User: The target is a DUF1450 domain-containing protein from Tumebacillus: MEATEKRFTIEVCSSNQFLDDIETVDWLIATYPEVAIEPADCLDRCGICIRYAYVVINDDFLYAHSVPELKEKIVGYLDSHRAGREDAQK

The starting design is a 92-residue minibinder: SEEKIRKKLKKRVKLFKKMARTQAEIKAEEKGSEEEREMYEKIIEYLDELEGYVEEKPLEEVKEFIEEAKKNPNLRKFMRGMLNAFEKVLAQ

Structure prediction before any mutation:
């Protein structure tokens, strides 16, 4: 049985406001079983970290002015990749 | 306040345990990833011990417990990020 599932790694800076929203992070883990979330030390984006919620998903940088807005961007990112994965064999 | 800090620490421990369990499960399914799976299992063991400290010890002892773990120069990314997040909570 060959898996076509793609694993997503979401890196969250330990200093960023996104990690402070425990309920949102917990919801993502429960809703997307193909997602792994990892804390990271400083990702060298301290200016962005102070002003924005942000994550890195498989080396793609997503940010927003608020955690709820970032959550919607993350969901859109994940849903678009799930929808287009019919051909991803191996 | 100390009570608020303890509440935040407890929530963070539970969240990090979920994150580490997810990683251990992923690594259990991947070829050649047994060492990485074992690393995440040890992170879970550490978090179980830290949870007991958060429940029963003065925050100063909790801080010392975390600082001692950070003395290991070979910490990998997950552990380093996790410990830094706990330190941030304790600095509030």
């Amino acid at each position: 049985m060959e898996a076509t599932e793609k694993r997503f790694t979401i890196e969250v800076c330990s200093s960023n406001q996104f990690l402070d929203d425990i309920e949102t992070v917990d919801w993502l883990i429960a809703t997307y079983p193909e997602v792994a979330i990892e804390p990271a030390d400083c990702l060298d984006r301290c200016g962005i970290c102070i002003r924005y919620a942000y994550v890195v998903i498989n080396d793609d940088f997503l940010y927003a002015h608020s955690v709820p807005e970032l959550k919607e961007k993350i969901v859109g990112y994940l849903d678009s990749h799930r929808a287009g994965r019919e051909d991803a064999q191996k | 306040s100390e009570e608020k800090i303890r509440k935040k620490l407890k929530k963070r421990v539970k969240l990090f345990k979920k994150m580490a369990r997810t990683q251990a499960e992923i690594k259990a399914e991947e070829k050649g990833s047994e060492e990485e799976r074992e690393m995440y299992e040890k992170i879970i063991e550490y978090l179980d011990e830290l949870e007991g400290y958060v429940e029963e010890k003065p925050l100063e002892e909790v801080k010392e417990f975390i600082e001692e773990a950070k003395k290991n120069p070979n910490l990998r990314k997950f552990m380093r990020g996790m410990l830094n997040a706990f330190e941030k909570v304790l600095a509030q």

Where do they meet?

Advisor: All structures and binding effects here are computed, not measured. Binder helix 1 lays Leu15 against target Ile22, Val25 and Asp26, while its Phe16 and Met19 meet a target strand around Pro39. On binder helix 4, Phe78 covers target Glu38 and Pro39. Binder Arg12, Lys18, Lys77 and Arg80 form salt bridges with target Asp20, Asp26, Glu11 and Asp41, respectively.

User: Tell me whether the first step, Ala85→Phe with Glu87→Leu, affects binding.

Advisor: It seems to: predicted binding improves greatly, making this the running best. Ala85 rests against target Ser14, whereas Phe85 reaches target Leu19, plausibly burying more hydrophobic surface. Binder position 87 has no lasting contact either way, so Phe85 is the likelier cause, though it isn't tested alone.

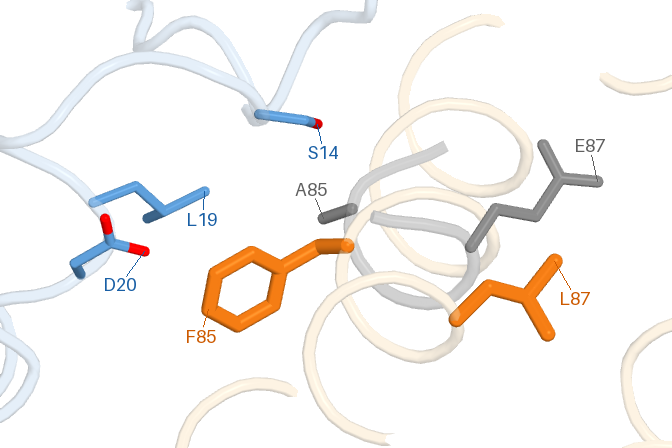
Ala85→Phe and Glu87→Leu are shown with target Ser14, Leu19 and Asp20, with old side chains gray, new ones orange and target residues blue. Only one of the repeated predictions is pictured each time, with dashes for its possible hydrogen bonds; a bond that most other predictions lack is treated as absent in the text.

User: Tell me plainly whether Lys18→Arg with Phe78→Asn helps or harms.

Advisor: It harms predicted binding badly, so neither is kept. Arg18 retains the bridge to target Asp26. Asn78 hydrogen-bonds to target Glu38 but gives up the ring's contact with target Pro39, which may be a poor trade.

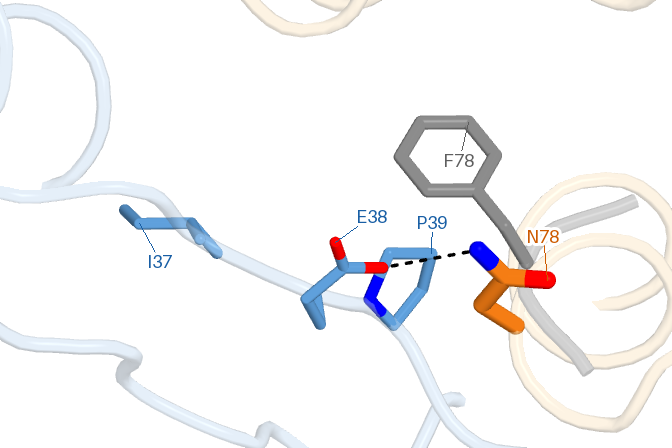
Phe78→Asn is shown with target Ile37, Glu38 and Pro39.

User: Where does Asn84→Tyr with Phe85→Thr land relative to the running best?

Advisor: Far below it in the predictions. Tyr84 exchanges a hydrogen bond to target Asp41 for packing against target Ser14 and Ser15. The small Thr85 only grazes target Leu19. Either loss could matter.

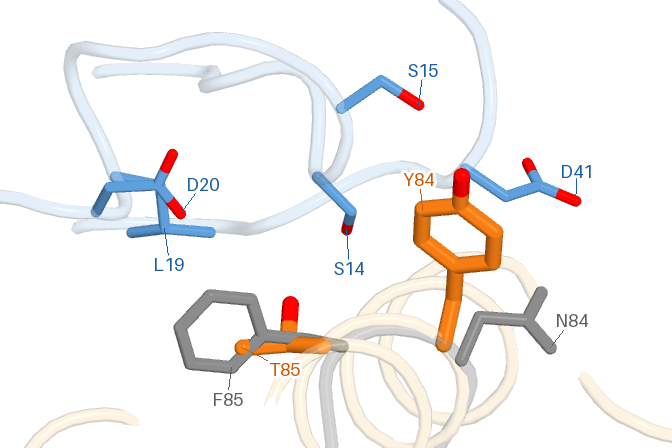
Asn84→Tyr and Phe85→Thr are shown with target Ser14, Ser15, Leu19 and Asp41.

User: What do Lys7→Glu, Arg12→His and Asn84→Lys do to affinity?

Advisor: They raise predicted affinity, and all three carry forward. In the design being edited, Arg12 only leans on target Ile22; His12 also meets target Asp20 and hydrogen-bonds to the backbone of target Leu19. Lys84 replaces asparagine's hydrogen bond to target Asp41 with one to that residue's backbone, and lies against both it and target Ser14. Glu7 makes no stable contact, while binder Lys8 gains a bridge to target Asp20. The credit can't be divided.

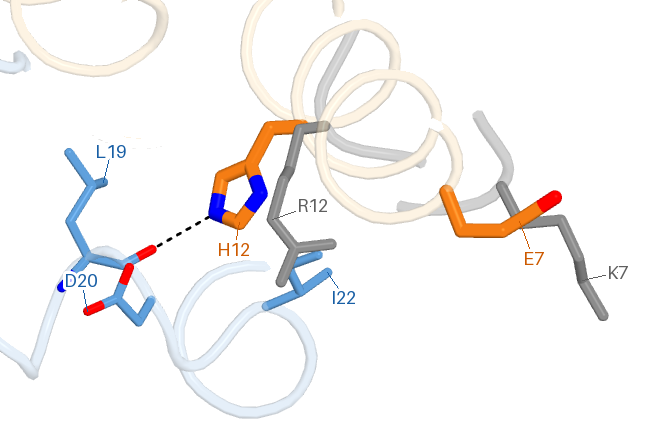
Arg12→His and Lys7→Glu are shown with target Leu19, Asp20 and Ile22.

User: Does Arg80→Tyr with Phe85→Leu disrupt association with the target?

Advisor: Yes, modelled association suffers severely. The variant can't be placed reliably, so its contacts are unknown. Removing the charge that pairs with target Asp41 and the ring that covers target Leu19 could both contribute.

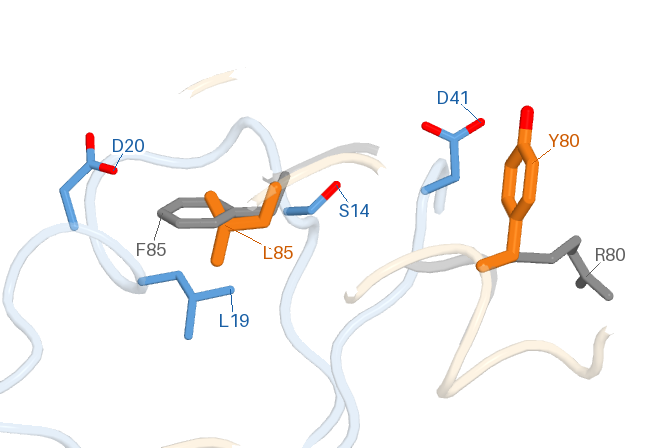
Phe85→Leu and Arg80→Tyr are shown with target Ser14, Leu19 and Asp41.

User: Does the variant with His12→Arg, Lys77→Ile and Phe85→Ile bind less well than the running best?

Advisor: Yes, it is expected to bind far less well. Arg12 loses the hydrogen bond to the target's Leu19 backbone, and uncharged Ile77 loses the bridge to target Glu11. Ile85 still meets target Ser14 and Leu19, so the missing polar contacts may be part of the cost.

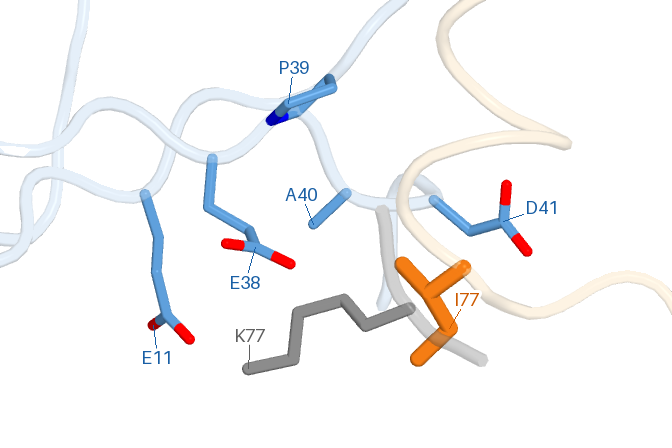
Lys77→Ile is shown with target Glu11, Glu38 and Ala40.

User: Tell me whether His12→Arg with Phe85→Ser affects binding.

Advisor: It seems to: computed binding weakens. Arg12 bridges to target Asp20, but histidine's backbone bond disappears, as does binder Lys8's bridge to that aspartate. Ser85 hardly reaches target Ser14 and Leu19, probably leaving the leucine more exposed.

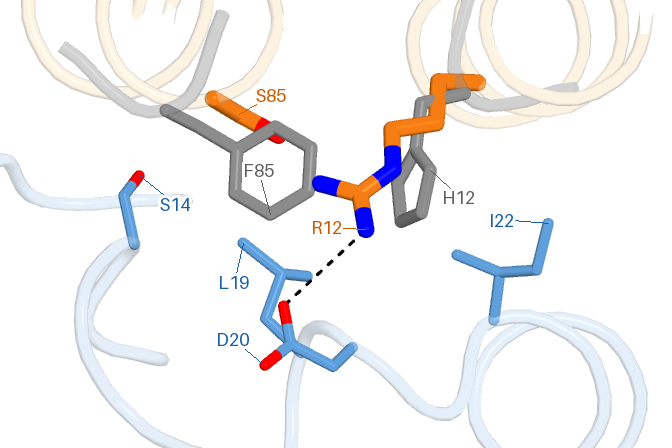
His12→Arg and Phe85→Ser are shown with target Ser14, Leu19, Asp20 and Ile22.

User: Does Phe78→Leu with Met82→Trp help or harm?

Advisor: It harms predicted binding. Leu78 lets go of target Glu38 and Pro39, and Trp82 takes over both, where methionine made only glancing contact. Binder Lys77 also loses its bridge to target Glu11. Covering the same patch from another position apparently doesn't compensate.

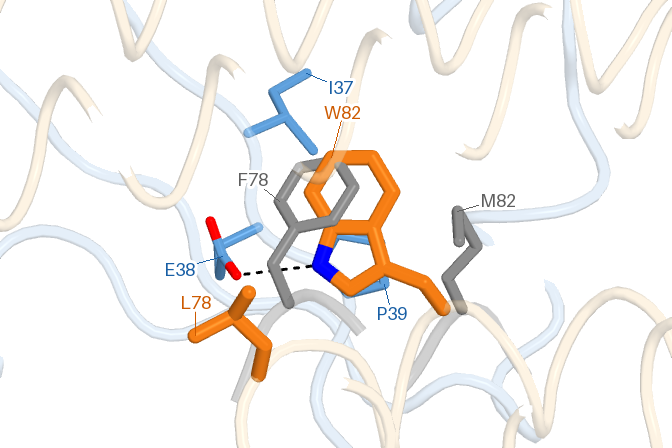
Met82→Trp and Phe78→Leu are shown with target Ile37, Glu38 and Pro39.

User: Where does the step with Arg76→Ser and Lys88→Arg land?

Advisor: On par in the predictions, so the running best stands. Binder loop position 76 has no persistent contact before or after. Arg88 adds contact with target Ser15 and keeps lysine's bonds to target Asp20 and the Ser14 backbone, suggesting that either positive side chain serves.

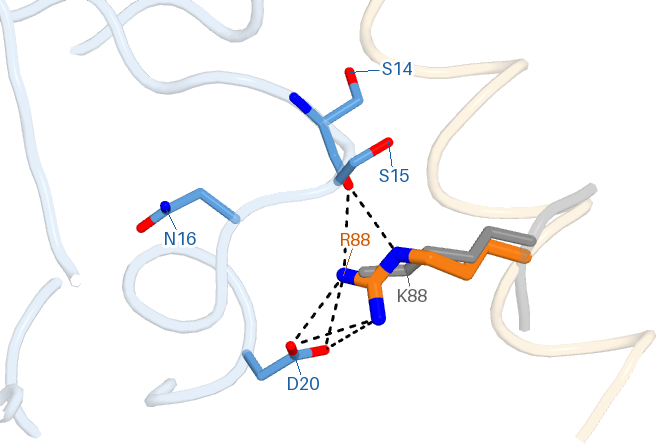
Lys88→Arg is shown with target Ser14, Ser15 and Asp20.

User: What do Phe78→Tyr and Arg80→Met do to affinity?

Advisor: They sharply reduce predicted affinity. Tyr78 no longer settles on target Glu38 and Pro39, perhaps because its hydroxyl fits poorly. Met80 touches target Asp41 but can't pair with its charge, and binder Lys77 loses target Glu11 and Ala40.

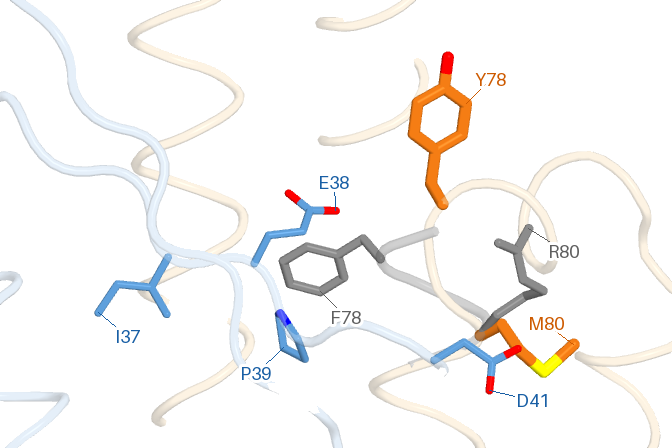
Phe78→Tyr and Arg80→Met are shown with target Glu38, Pro39 and Asp41.

User: Does Leu15→Glu with Gln23→Tyr disrupt association?

Advisor: Yes, modelled association is heavily disrupted, and no dependable bound arrangement emerges. Leu15 normally sits against target Val25 and Asp26, so glutamate would plausibly bury a charge beside another acid. Tyrosine might also crowd target Ala36, where Gln23 rests.

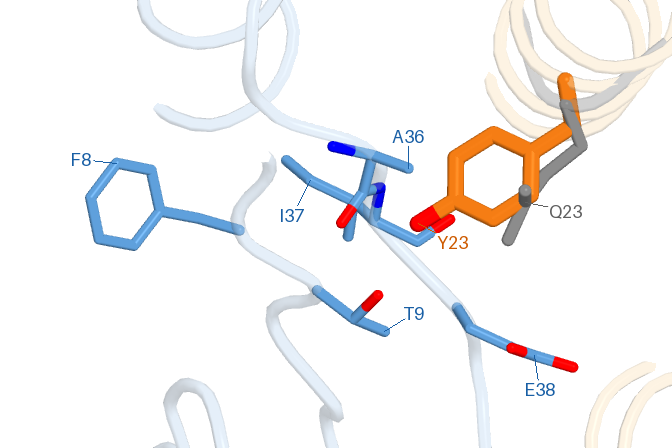
Gln23→Tyr is shown with target Ala36, Ile37 and Glu38, with the variant overlaid on the earlier design's pose.

User: With Met19→Val, Arg80→Tyr and Gly81→Phe, does the design bind less well?

Advisor: Yes, far less well by prediction, and its placement is too uncertain to read contacts from. In the running best, Met19 spans target Ile37 to Pro39, Arg80 pairs with target Asp41, and Gly81's backbone hydrogen-bonds to target Ser14. Shorter reach, lost charge and added bulk are all possible causes.

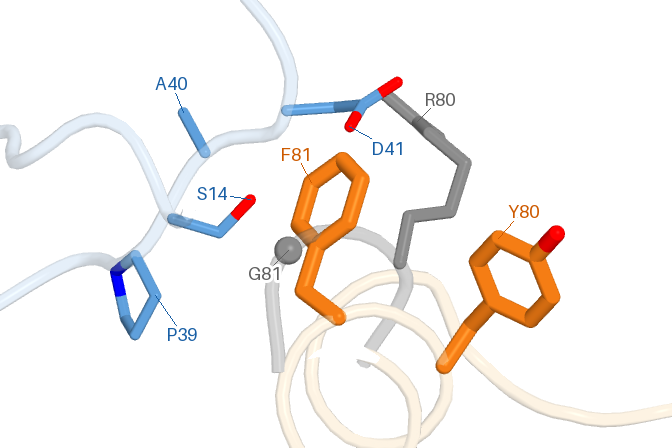
Gly81→Phe and Arg80→Tyr are shown with target Ser14, Pro39 and Asp41.

User: Tell me whether Tyr40→Arg, Gly81→Glu and Lys88→Thr affect binding.

Advisor: They seem to: computed binding weakens greatly. Glu81 hydrogen-bonds to target Ser14 but brings a negative charge near target Asp41, probably repelling it, and binder Arg80's bridge there disappears. Thr88 loses lysine's bonds to target Ser14 and Asp20. Binder position 40 only brushes target Glu38 either way.

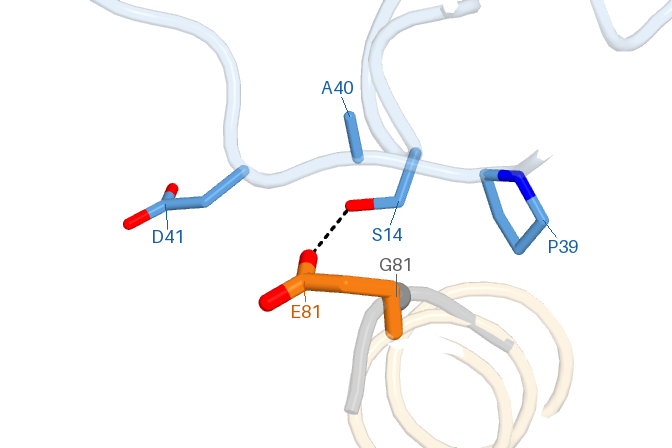
Gly81→Glu is shown with target Ser14, Pro39, Ala40 and Asp41.

User: Plainly, do His12→Glu, Leu15→Trp and Lys88→Ser help or harm?

Advisor: They harm predicted binding severely. With no trustworthy structure, the reasons are conjecture: Glu12 would put an acid where histidine meets target Asp20, Ser88 can't keep lysine's bridge to that aspartate, and Trp15 may be too large for leucine's place on the target helix.

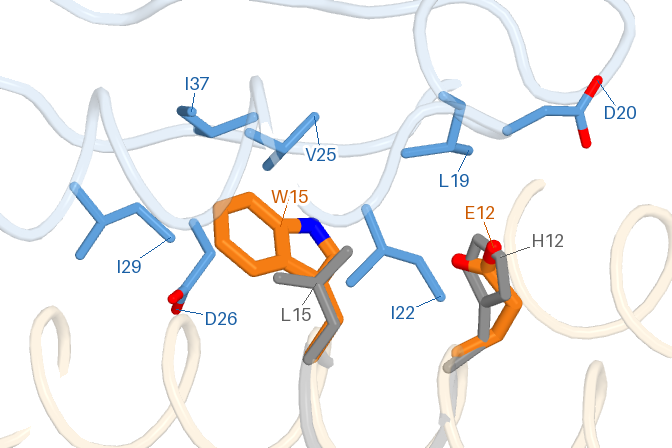
His12→Glu and Leu15→Trp are shown with target Asp20, Ile22, Val25 and Asp26, with the variant overlaid on the earlier design's pose.

User: Where does Lys10→Arg with Ile26→Leu land relative to the running best?

Advisor: Above it in the predictions, and both substitutions are kept. Binder Ile26 touches only target Arg7, while Leu26 also reaches target Glu34 and Ala36, perhaps because leucine branches farther from the backbone. Binder Lys18 gains contact with target Ile29. Binder position 10 never engages steadily, though a contribution can't be excluded.

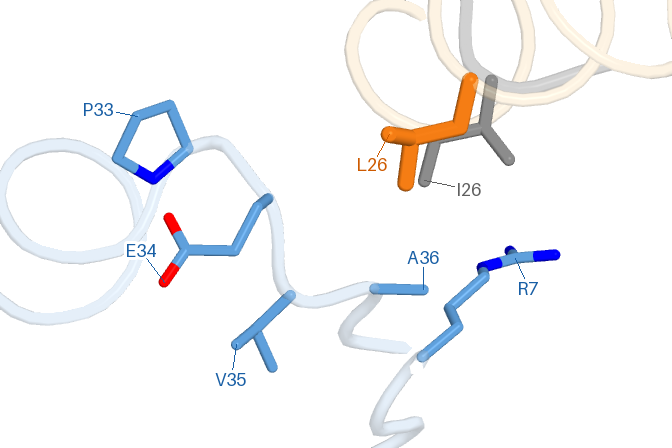
Ile26→Leu is shown with target Arg7, Glu34 and Ala36.

User: What do Leu26→Val, Tyr40→Leu and Phe85→Tyr do to affinity?

Advisor: They reduce expected affinity, so none is kept. The shorter Val26 retains target Ala36 but loses target Arg7 and Glu34, and Leu40 gives up a faint touch on target Glu38. Tyr85 preserves the ring's contacts and adds a hydrogen bond to target Asp20, so it may not be the cause.

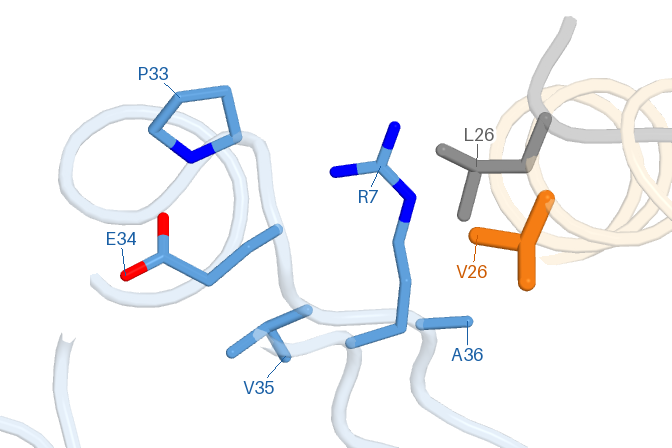
Leu26→Val is shown with target Arg7, Glu34 and Ala36.

User: Which design is best overall?

Advisor: The one carrying Lys7→Glu, Lys10→Arg, Arg12→His, Ile26→Leu, Asn84→Lys, Ala85→Phe and Glu87→Leu. It is predicted to bind far better than the start, with a confidently modelled interface. Its sequence is: SEEKIREKLRKHVKLFKKMARTQAELKAEEKGSEEEREMYEKIIEYLDELEGYVEEKPLEEVKEFIEEAKKNPNLRKFMRGMLKFFLKVLAQ

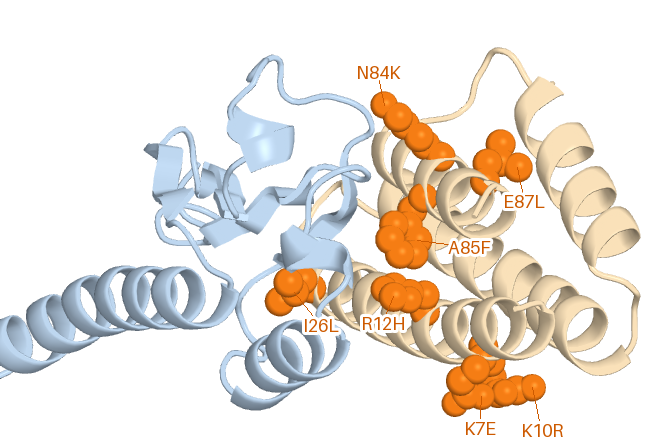
The final complex is shown with the target pale blue, the binder pale orange and side chains that differ from the start as orange spheres.

User: What does this target want from a binder?

Advisor: Substitutions always come in groups here, so individual preferences are inferred. The predictions favor hydrophobic side chains of fitting size: binder Leu15 on the target helix around Val25, Phe16 and Phe85 on target Leu19, Met19 on target Ile37, Phe78 on target Glu38 and Pro39, and Leu26 across target Arg7, Glu34 and Ala36.

Around these, they favor positive charges facing the target's acids: binder Lys18 at Asp26, Lys77 at Glu11, Arg80 at Asp41, and Lys8 plus lysine or arginine at 88 at Asp20. They also favor binder His12 and Lys84 bonding to the target backbone, and glycine at binder position 81, where helix 4 closely approaches target Ser14.

They disfavor designs that put acids at binder positions 12, 15 or 81, remove the charge at 77, 80 or 88, replace Phe78, or lose the aromatic ring at 85.